# Fitting a minibinder around a tyrosine on a YfiR family protein

A tyrosine marks this site on a YfiR family protein from Chryseolinea, sitting on a helix between a pair of lysines and a patch of alanine and methionine. The binder is a 76-residue helical miniprotein. Every structure and binding outcome here comes from computation, with nothing measured in the laboratory.

Target sequence (possibly a single domain): MYLKFKINGCFILILLASILPMNDTLAQQRSLSDLQAAILLNAIKYIDWPDSPGNEPFVMTISGDDNLFTALEQAVQSKQKDGKKIIVSKVDVQKPDATTCDLFFLGNDALKSFEKARDVFKAKPTLFVTSKESYGKKGSALNFVIVNGKMVIEINEPVIKEGGFKVSGALLSMATIIK

Starting binder: MENYTEKEKKDLKEVKEDFLEEIKTSGSLSTAAFNFELVYQIAGDPDKALEILGSDSGVPEEFRKFLEEKAKEEKQ

Predicted starting complex, target first:
Amino acid sequence: MYLKFKINGCFILILLASILPMNDTLAQQRSLSDLQAAILLNAIKYIDWPDSPGNEPFVMTISGDDNLFTALEQAVQSKQKDGKKIIVSKVDVQKPDATTCDLFFLGNDALKSFEKARDVFKAKPTLFVTSKESYGKKGSALNFVIVNGKMVIEINEPVIKEGGFKVSGALLSMATIIK
Amino acid sequence: MENYTEKEKKDLKEVKEDFLEEIKTSGSLSTAAFNFELVYQIAGDPDKALEILGSDSGVPEEFRKFLEEKAKEEKQ
Repeated sequence: MYLKFKINGCFILILLASILPMNDTLAQQRSLSDLQAAILLNAIKYIDWPDSPGNEPFVMTISGDDNLFTALEQAVQSKQKDGKKIIVSKVDVQKPDATTCDLFFLGNDALKSFEKARDVFKAKPTLFVTSKESYGKKGSALNFVIVNGKMVIEINEPVIKEGGFKVSGALLSMATIIK
Repeated sequence: MENYTEKEKKDLKEVKEDFLEEIKTSGSLSTAAFNFELVYQIAGDPDKALEILGSDSGVPEEFRKFLEEKAKEEKQ
């Protein structure tokens, strides 16, 4: 059984960590969507969009993840991207090509539309983002997942370059680069 | 133990400055988690990541304690 890998002293250490829950409530009450929103809002600080006149504010469009939409809508109220106010909108998966936005996130509830959305944003200055294991290889520009409590960020280098994006060395150092 | 390259020094400075600016306004523990991982990957040492992010006098105690716990987790 897999839990036999609980494995000795490591299992006991996990139980000891739970001994501190009342005093460490901030770390234990974080929802997945709050963590995902933080990943997105921090990662975009290290990505430069190609020069595009008249794009004020910075628009993040979410499809197929209402919990992430809600978390982002709350989190962006006090944040900016390069001095631009950030606006979060939600769209149905049926209309990815009807949206003018700087970032398009395709949620796991809408992955049936992945290839359509990928093709709509190909070579455009809209960052196409997913949050599903191995989707960077399938063609999202940025993909992130939580594996064993740790964030894993994937950057698809050809897609990034084709869209005209530049990524800071700081973010590249923590990311898995898909070539 | 090795000195950082000029690129690494630049990247570490950028992340540290961005982190400090954010926690002064509206930082969150999720922001601290992201920045710890970013600095850890650049610096290669969780104690060094804690020193870089957590030693500034402007860092609130709740953030410093969180960063201490993150560094401890990475040493396991």

The tyrosine is the target's Y46. The binder's first helix meets it with E14, V15 and D18, while D11 lies against target G169 and A170, and E22 and S26 reach toward the target's lysines. From the second helix, F34, E37, L38 and Q41 gather around target M174, and I42 touches target A170. Each candidate is made from the running best and compared with it.

## 1. L38I/I42R

L38I/I42R is predicted to be very harmful, so the starting design stays. Binder L38 rests on target Y46 and M174, and binder I42 on target A170, but the candidate has no reliable placement. A long, charged arginine may suit that small nonpolar patch poorly, though this pair cannot separate the two edits.

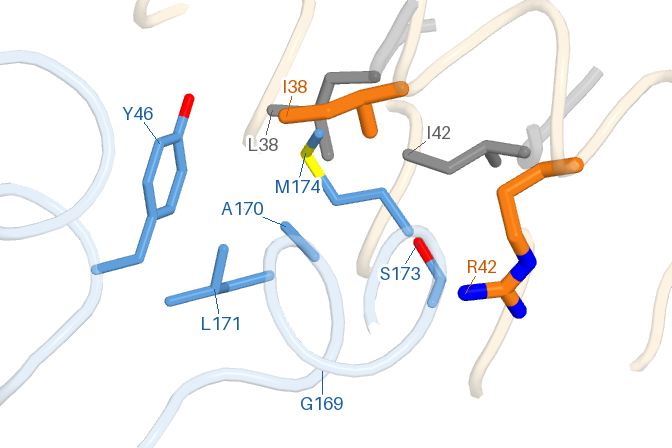
L38I/I42R near target Y46, A170 and M174, with old side chains gray, new ones orange and target residues blue. Each close-up shows one of several predicted models, with close polar atoms joined by dashes; the text counts only contacts that most of the models share.

## 2. E37D/Q41N

Shortening two side chains with E37D/Q41N is predicted to be helpful, and this becomes the running best. Binder E37 lay against target M151 and M174, whereas D37 only grazes M174, and N41 keeps the glutamine's contact with that methionine. Elsewhere, binder T31 gains packing and a hydrogen bond with target N42, and binder F34 reaches target Y46. Shorter side chains may let the second helix settle better, but neither edit can be credited alone.

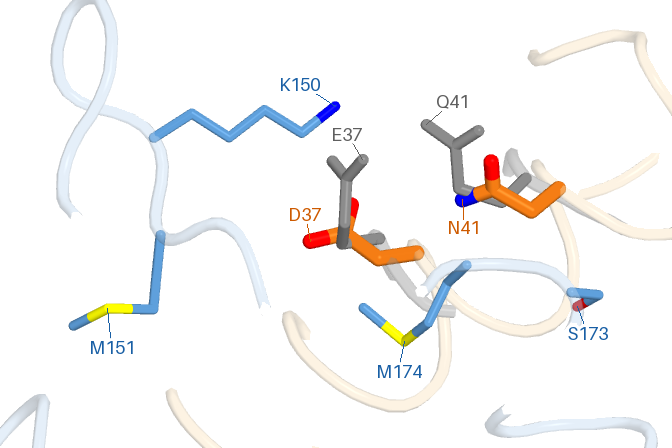
E37D/Q41N beside target M151, S173 and M174.

## 3. E22L/I42K

For E22L/I42K the prediction is severe harm, and the edits are dropped. Leucine cannot make binder E22's salt bridges to target K45 and K79, while lysine brings a charge to the position facing target A170. Either could explain why the complex becomes uncertain.

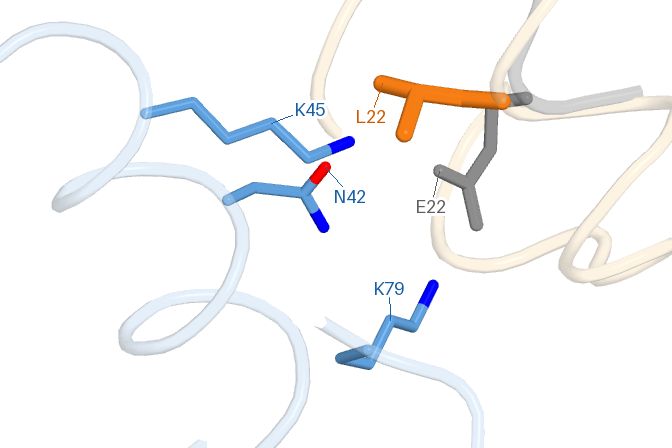
E22L laid onto the earlier pose, with target N42, K45 and K79.

## 4. D11V

D11V alone is predicted to be very harmful and is not kept. Binder D11 sits against target G169 and A170, and with valine no convincing complex emerges. Backbone amides near the start of a helix often welcome a carboxylate, so the branched, nonpolar valine may be removing a useful polar fit.

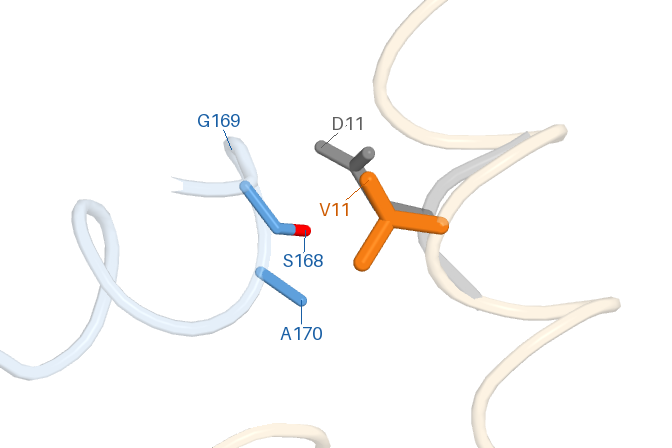
D11V laid onto the earlier pose, beside target S168, G169 and A170.

## 5. N41M/I42N

The pair N41M/I42N is predicted to do great harm, leaving the running best unchanged. Binder N41 touches target M174 and binder I42 touches target A170; the candidate cannot be placed with any certainty. Methionine might be too long, or asparagine too polar against the alanine's methyl group, and the pairing leaves both possibilities open.

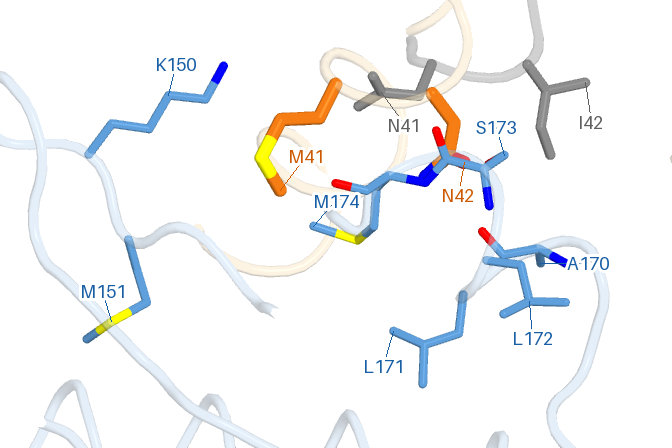
N41M/I42N laid onto the earlier pose, near target A170, S173 and M174.

## 6. F34Y

F34Y adds just a hydroxyl, yet is predicted to be very harmful and is discarded. Binder F34 nestles among target I39, N42, A43, Y46, I153 and M174, while the tyrosine version has no dependable binding mode. The likely reading is a snug, largely nonpolar pocket with neither room nor a partner for the hydroxyl.

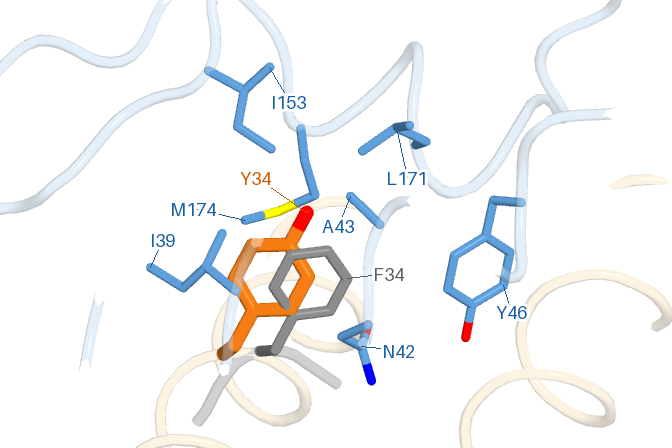
F34Y among target I39, N42, A43, Y46, I153 and M174.

## 7. E14S/S26Y

Together, E14S/S26Y are predicted to be highly harmful, and neither is retained. Binder E14 leans on target Y46 and hydrogen-bonds to target S168, while binder S26 hydrogen-bonds to target K79. Serine may be too short for the first job and tyrosine too bulky for the second, but the modelled complex is too uncertain to say.

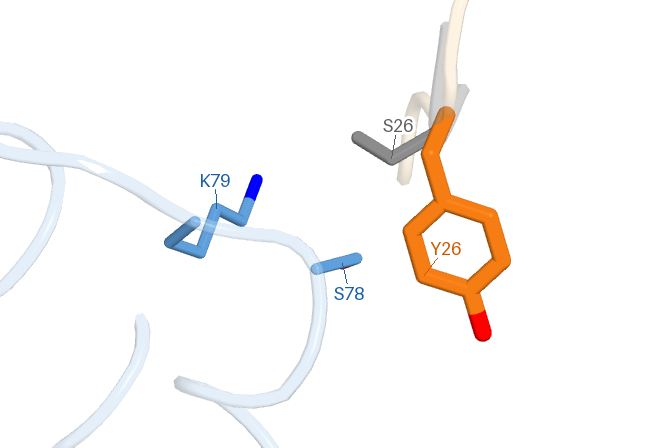
S26Y laid onto the earlier pose, next to target S78 and K79.

## 8. L38I

On its own, L38I is predicted to be helpful and joins the running best. Isoleucine keeps the leucine's contacts with target Y46 and M174 and adds target A170, which binder I42 gives up. Branching closer to the backbone seems to fit this nonpolar surface better. That points to I42R as the problem in the first candidate, although the background now also includes E37D/Q41N.

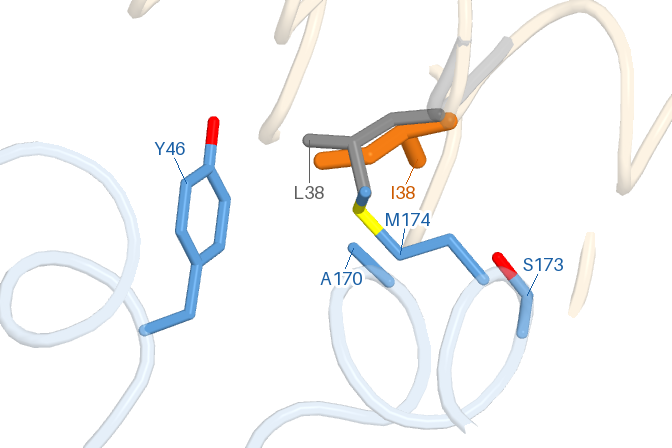
L38I with target Y46, A170 and M174, the old binder laid onto the new pose.

## 9. D11Y/I38Q

D11Y/I38Q is predicted to be very harmful, so the running best stands. Binder D11 hydrogen-bonds to the backbone of target A170 in that design, and binder I38 spans target Y46, A170 and M174. The candidate has no credible docking, plausibly because a large ring displaces the carboxylate, because a polar amide enters a greasy contact, or both.

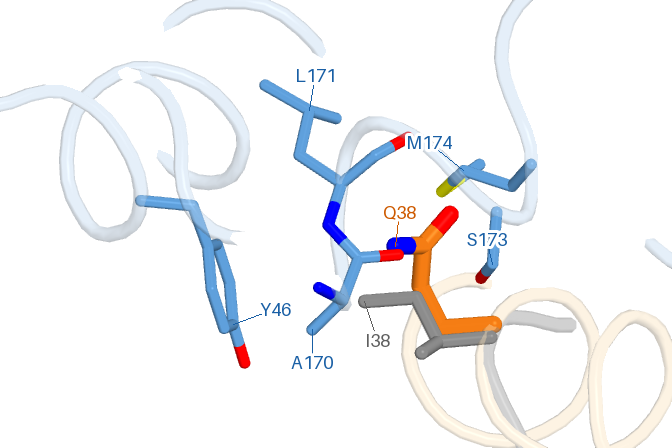
I38Q laid onto the earlier pose, among target Y46, A170 and M174.

## 10. I42T

The prediction for I42T is harmful, though less drastically so, and isoleucine stays. Binder I42 only brushes target S173, whereas threonine makes a hydrogen bond to it. An exposed hydrogen bond competes with water and may not repay the lost nonpolar bulk. That reading also fits the paired candidates with arginine, lysine or asparagine here.

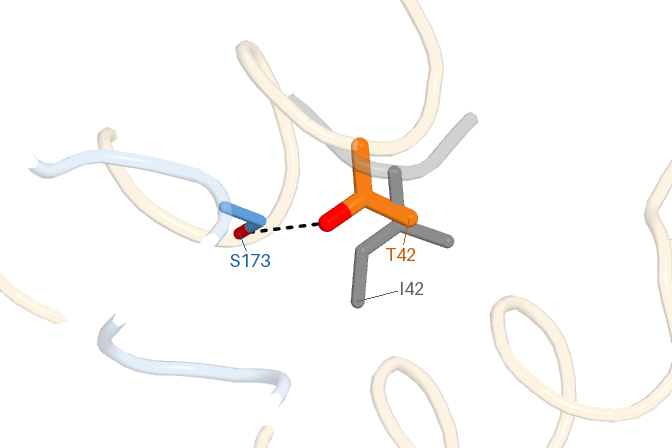
I42T beside target S173.

## 11. E22P

With E22P, the predicted effect is severely harmful, and it is set aside. Binder E22's salt bridges to target K45 and K79 are impossible for proline, and the binder's position becomes unclear. Proline also lacks the backbone NH that a helix needs, so lost charge and a distorted helix may both contribute.

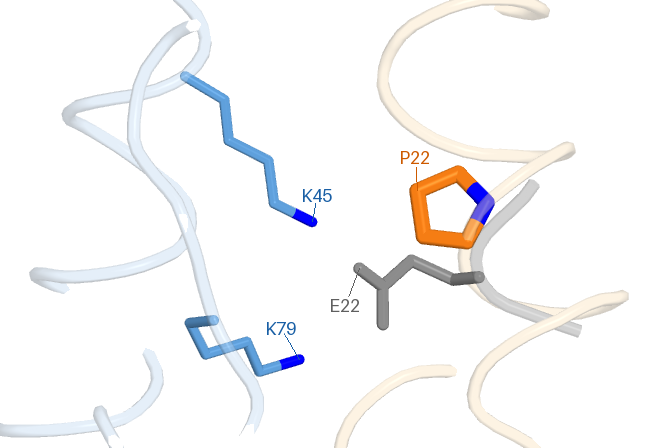
E22P laid onto the earlier pose, facing target K45 and K79.

## 12. E22D/E73V

E22D/E73V is predicted to be helpful, and both edits are carried forward. The pose shifts, with binder D22 keeping the salt bridge to target K79 but giving up the one to target K45. Position 73, on the binder's fourth helix, has no lasting target contact as either residue. Unlike leucine and proline, aspartate preserves the negative charge, but the contacts do not explain the gain or show which edit supplies it.

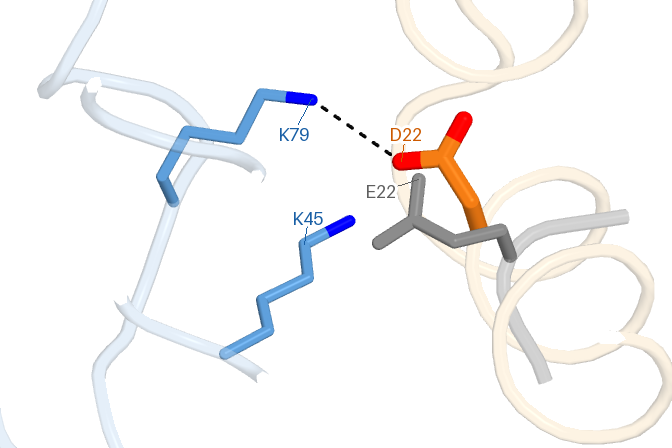
E22D with target K45 and K79.

## 13. D18G/A33V

Making D18G/A33V is predicted to be very harmful, and the running best is unchanged. Binder D18 forms a salt bridge with target K45 and both hydrogen-bonds to and rests against target Y46; glycine barely reaches K45. Binder position 33 stays off the target either way.

In the shifted pose, binder V15 meets target Y46, binder D22 pairs with target K45, and the binder's T25 backbone hydrogen-bonds to target S78. Meanwhile, binder D11 loses its bond to target A170 and binder T31 its packing against target N42. Losing the aspartate is the likelier cause, although A33V is not tested separately.

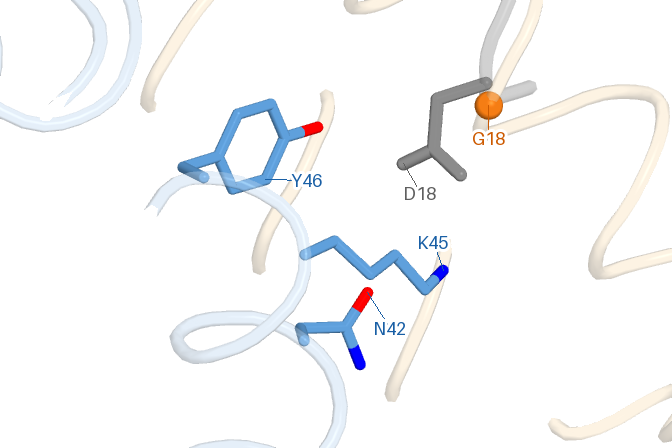
D18G near target N42, K45 and Y46.

## 14. K7F

K7F is predicted to be strongly harmful and goes no further. Binder K7 only skims target G169, yet phenylalanine leaves the complex poorly defined. So light a contact does not explain so large an effect, though a rigid ring might crowd this edge of the site.

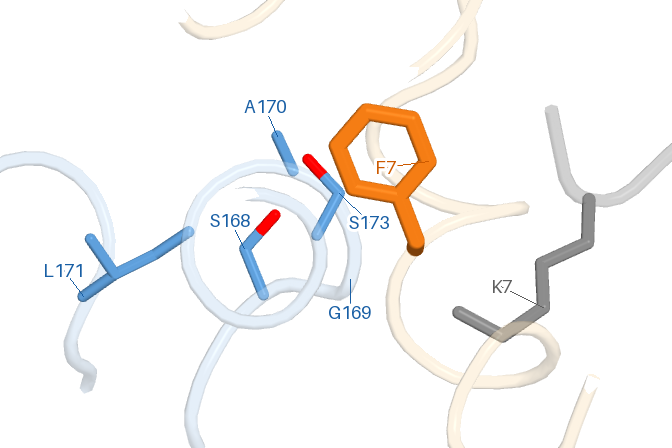
K7F laid onto the earlier pose, near target S168, G169 and A170.

## 15. Y40F/K75L

Y40F/K75L is predicted to be harmless, but brings no clear gain and is not adopted. Binder Y40's glancing contact with target K6 disappears, and binder position 75 has no regular target partner before or after. The pose shifts, but neither the hydroxyl nor the lysine appears important to predicted binding.

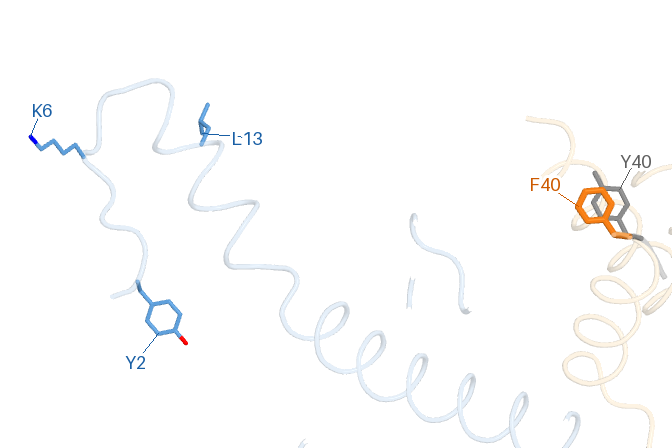
Y40F with target Y2, K6 and L13.

## 16. F34Q

Severe harm is predicted for F34Q, so phenylalanine remains. Binder F34 contacts target N42, A43, Y46, I153 and M174 in the running best, and glutamine yields no trustworthy arrangement. Together with F34Y, this suggests that the pocket favors a nonpolar ring and tolerates added polarity poorly.

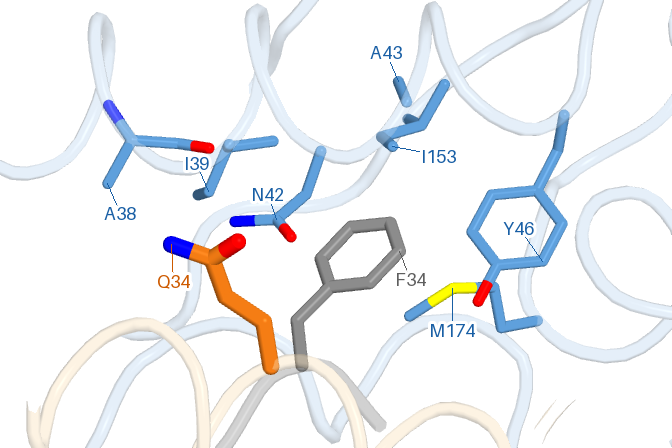
F34Q laid onto the earlier pose, among target N42, A43, Y46, I153 and M174.

## 17. D45K/E74P

D45K/E74P is predicted to be very harmful and is left behind. Neither binder position, 45 in a loop or 74 in the fourth helix, holds a target contact before or after. Even so, the pose shifts and binder F34 loses touch with target I153. The charge reversal or the helical proline may disturb the binder's own structure, but the contacts cannot establish that.

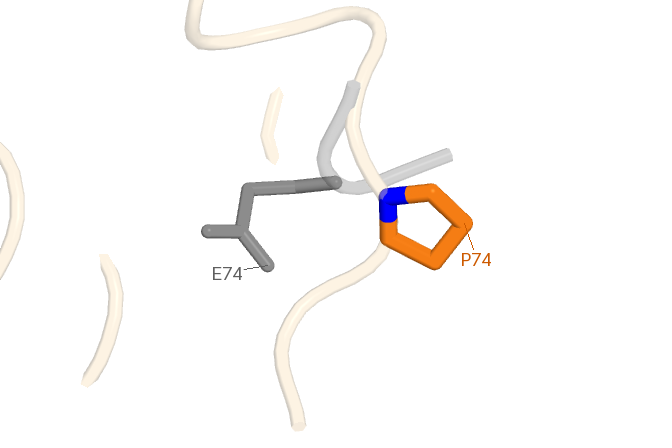
E74P, with the old binder laid onto the new pose and no target residue close enough to draw.

## 18. S26I/N41H

The predicted result of S26I/N41H is very harmful, and the running best holds. Binder position 26 trades its hydrogen bond to target K79 for packing against target A38. Binder H41 leaves the asparagine's partner, target M174, for target G169 and A170, and hydrogen-bonds to the A170 backbone. Binder D11 loses its own bond to that backbone as the pose shifts. The new contacts may simply displace better ones, though the blame cannot be divided between the edits.

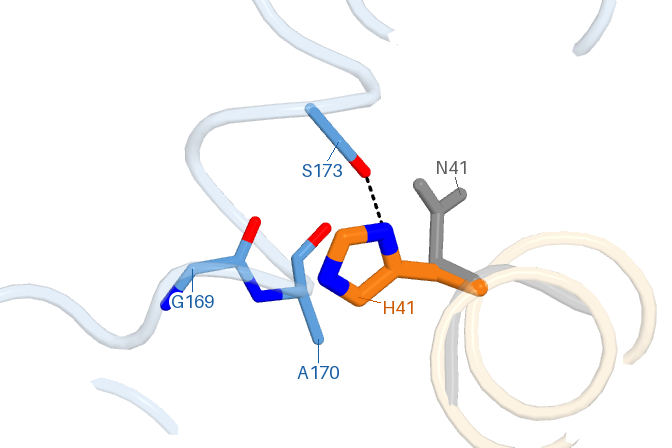
N41H near target G169, A170 and S173, the old binder laid onto the new pose.

## What this target wants from a binder

The overall best is candidate 12, carrying E22D/E37D/L38I/Q41N/E73V. It is predicted to be a large improvement on the start, with a confidently modelled interface.

Final binder: MENYTEKEKKDLKEVKEDFLEDIKTSGSLSTAAFNFDIVYNIAGDPDKALEILGSDSGVPEEFRKFLEEKAKVEKQ

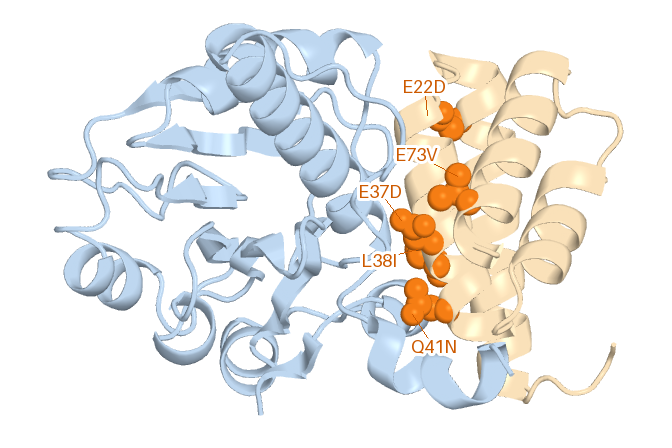
The final complex, target pale blue and binder pale orange, with side chains that differ from the start as orange spheres.

The predictions favor a closely fitted nonpolar center on the binder's second helix. Position 34 wants phenylalanine in the pocket formed by target N42, A43, Y46, I153 and M174, and position 38 prefers isoleucine to leucine across target Y46, A170 and M174. Isoleucine also suits position 42, beside target S173. The short D37 and N41 are favored as a pair, and binder T31 and N35 supply hydrogen bonds to target N42 and Y46, respectively.

Along the first helix, the predictions favor an acidic, polar rim. Binder D11 bonds to the target's A170 backbone, E14 to target S168, and D18 to target K45 and Y46, while binder D22 and S26 share target K79. Much of the support for these comes from paired edits, so their individual importance is less certain.

The changes to avoid, on these predictions, are polar groups at binder positions 34, 38 and 42, loss of the rim's acids, bulkier residues at 7, 26 and 41, and prolines within helices. An added hydrogen bond or contact is worth pursuing only if the rest of the modelled interface stays in place.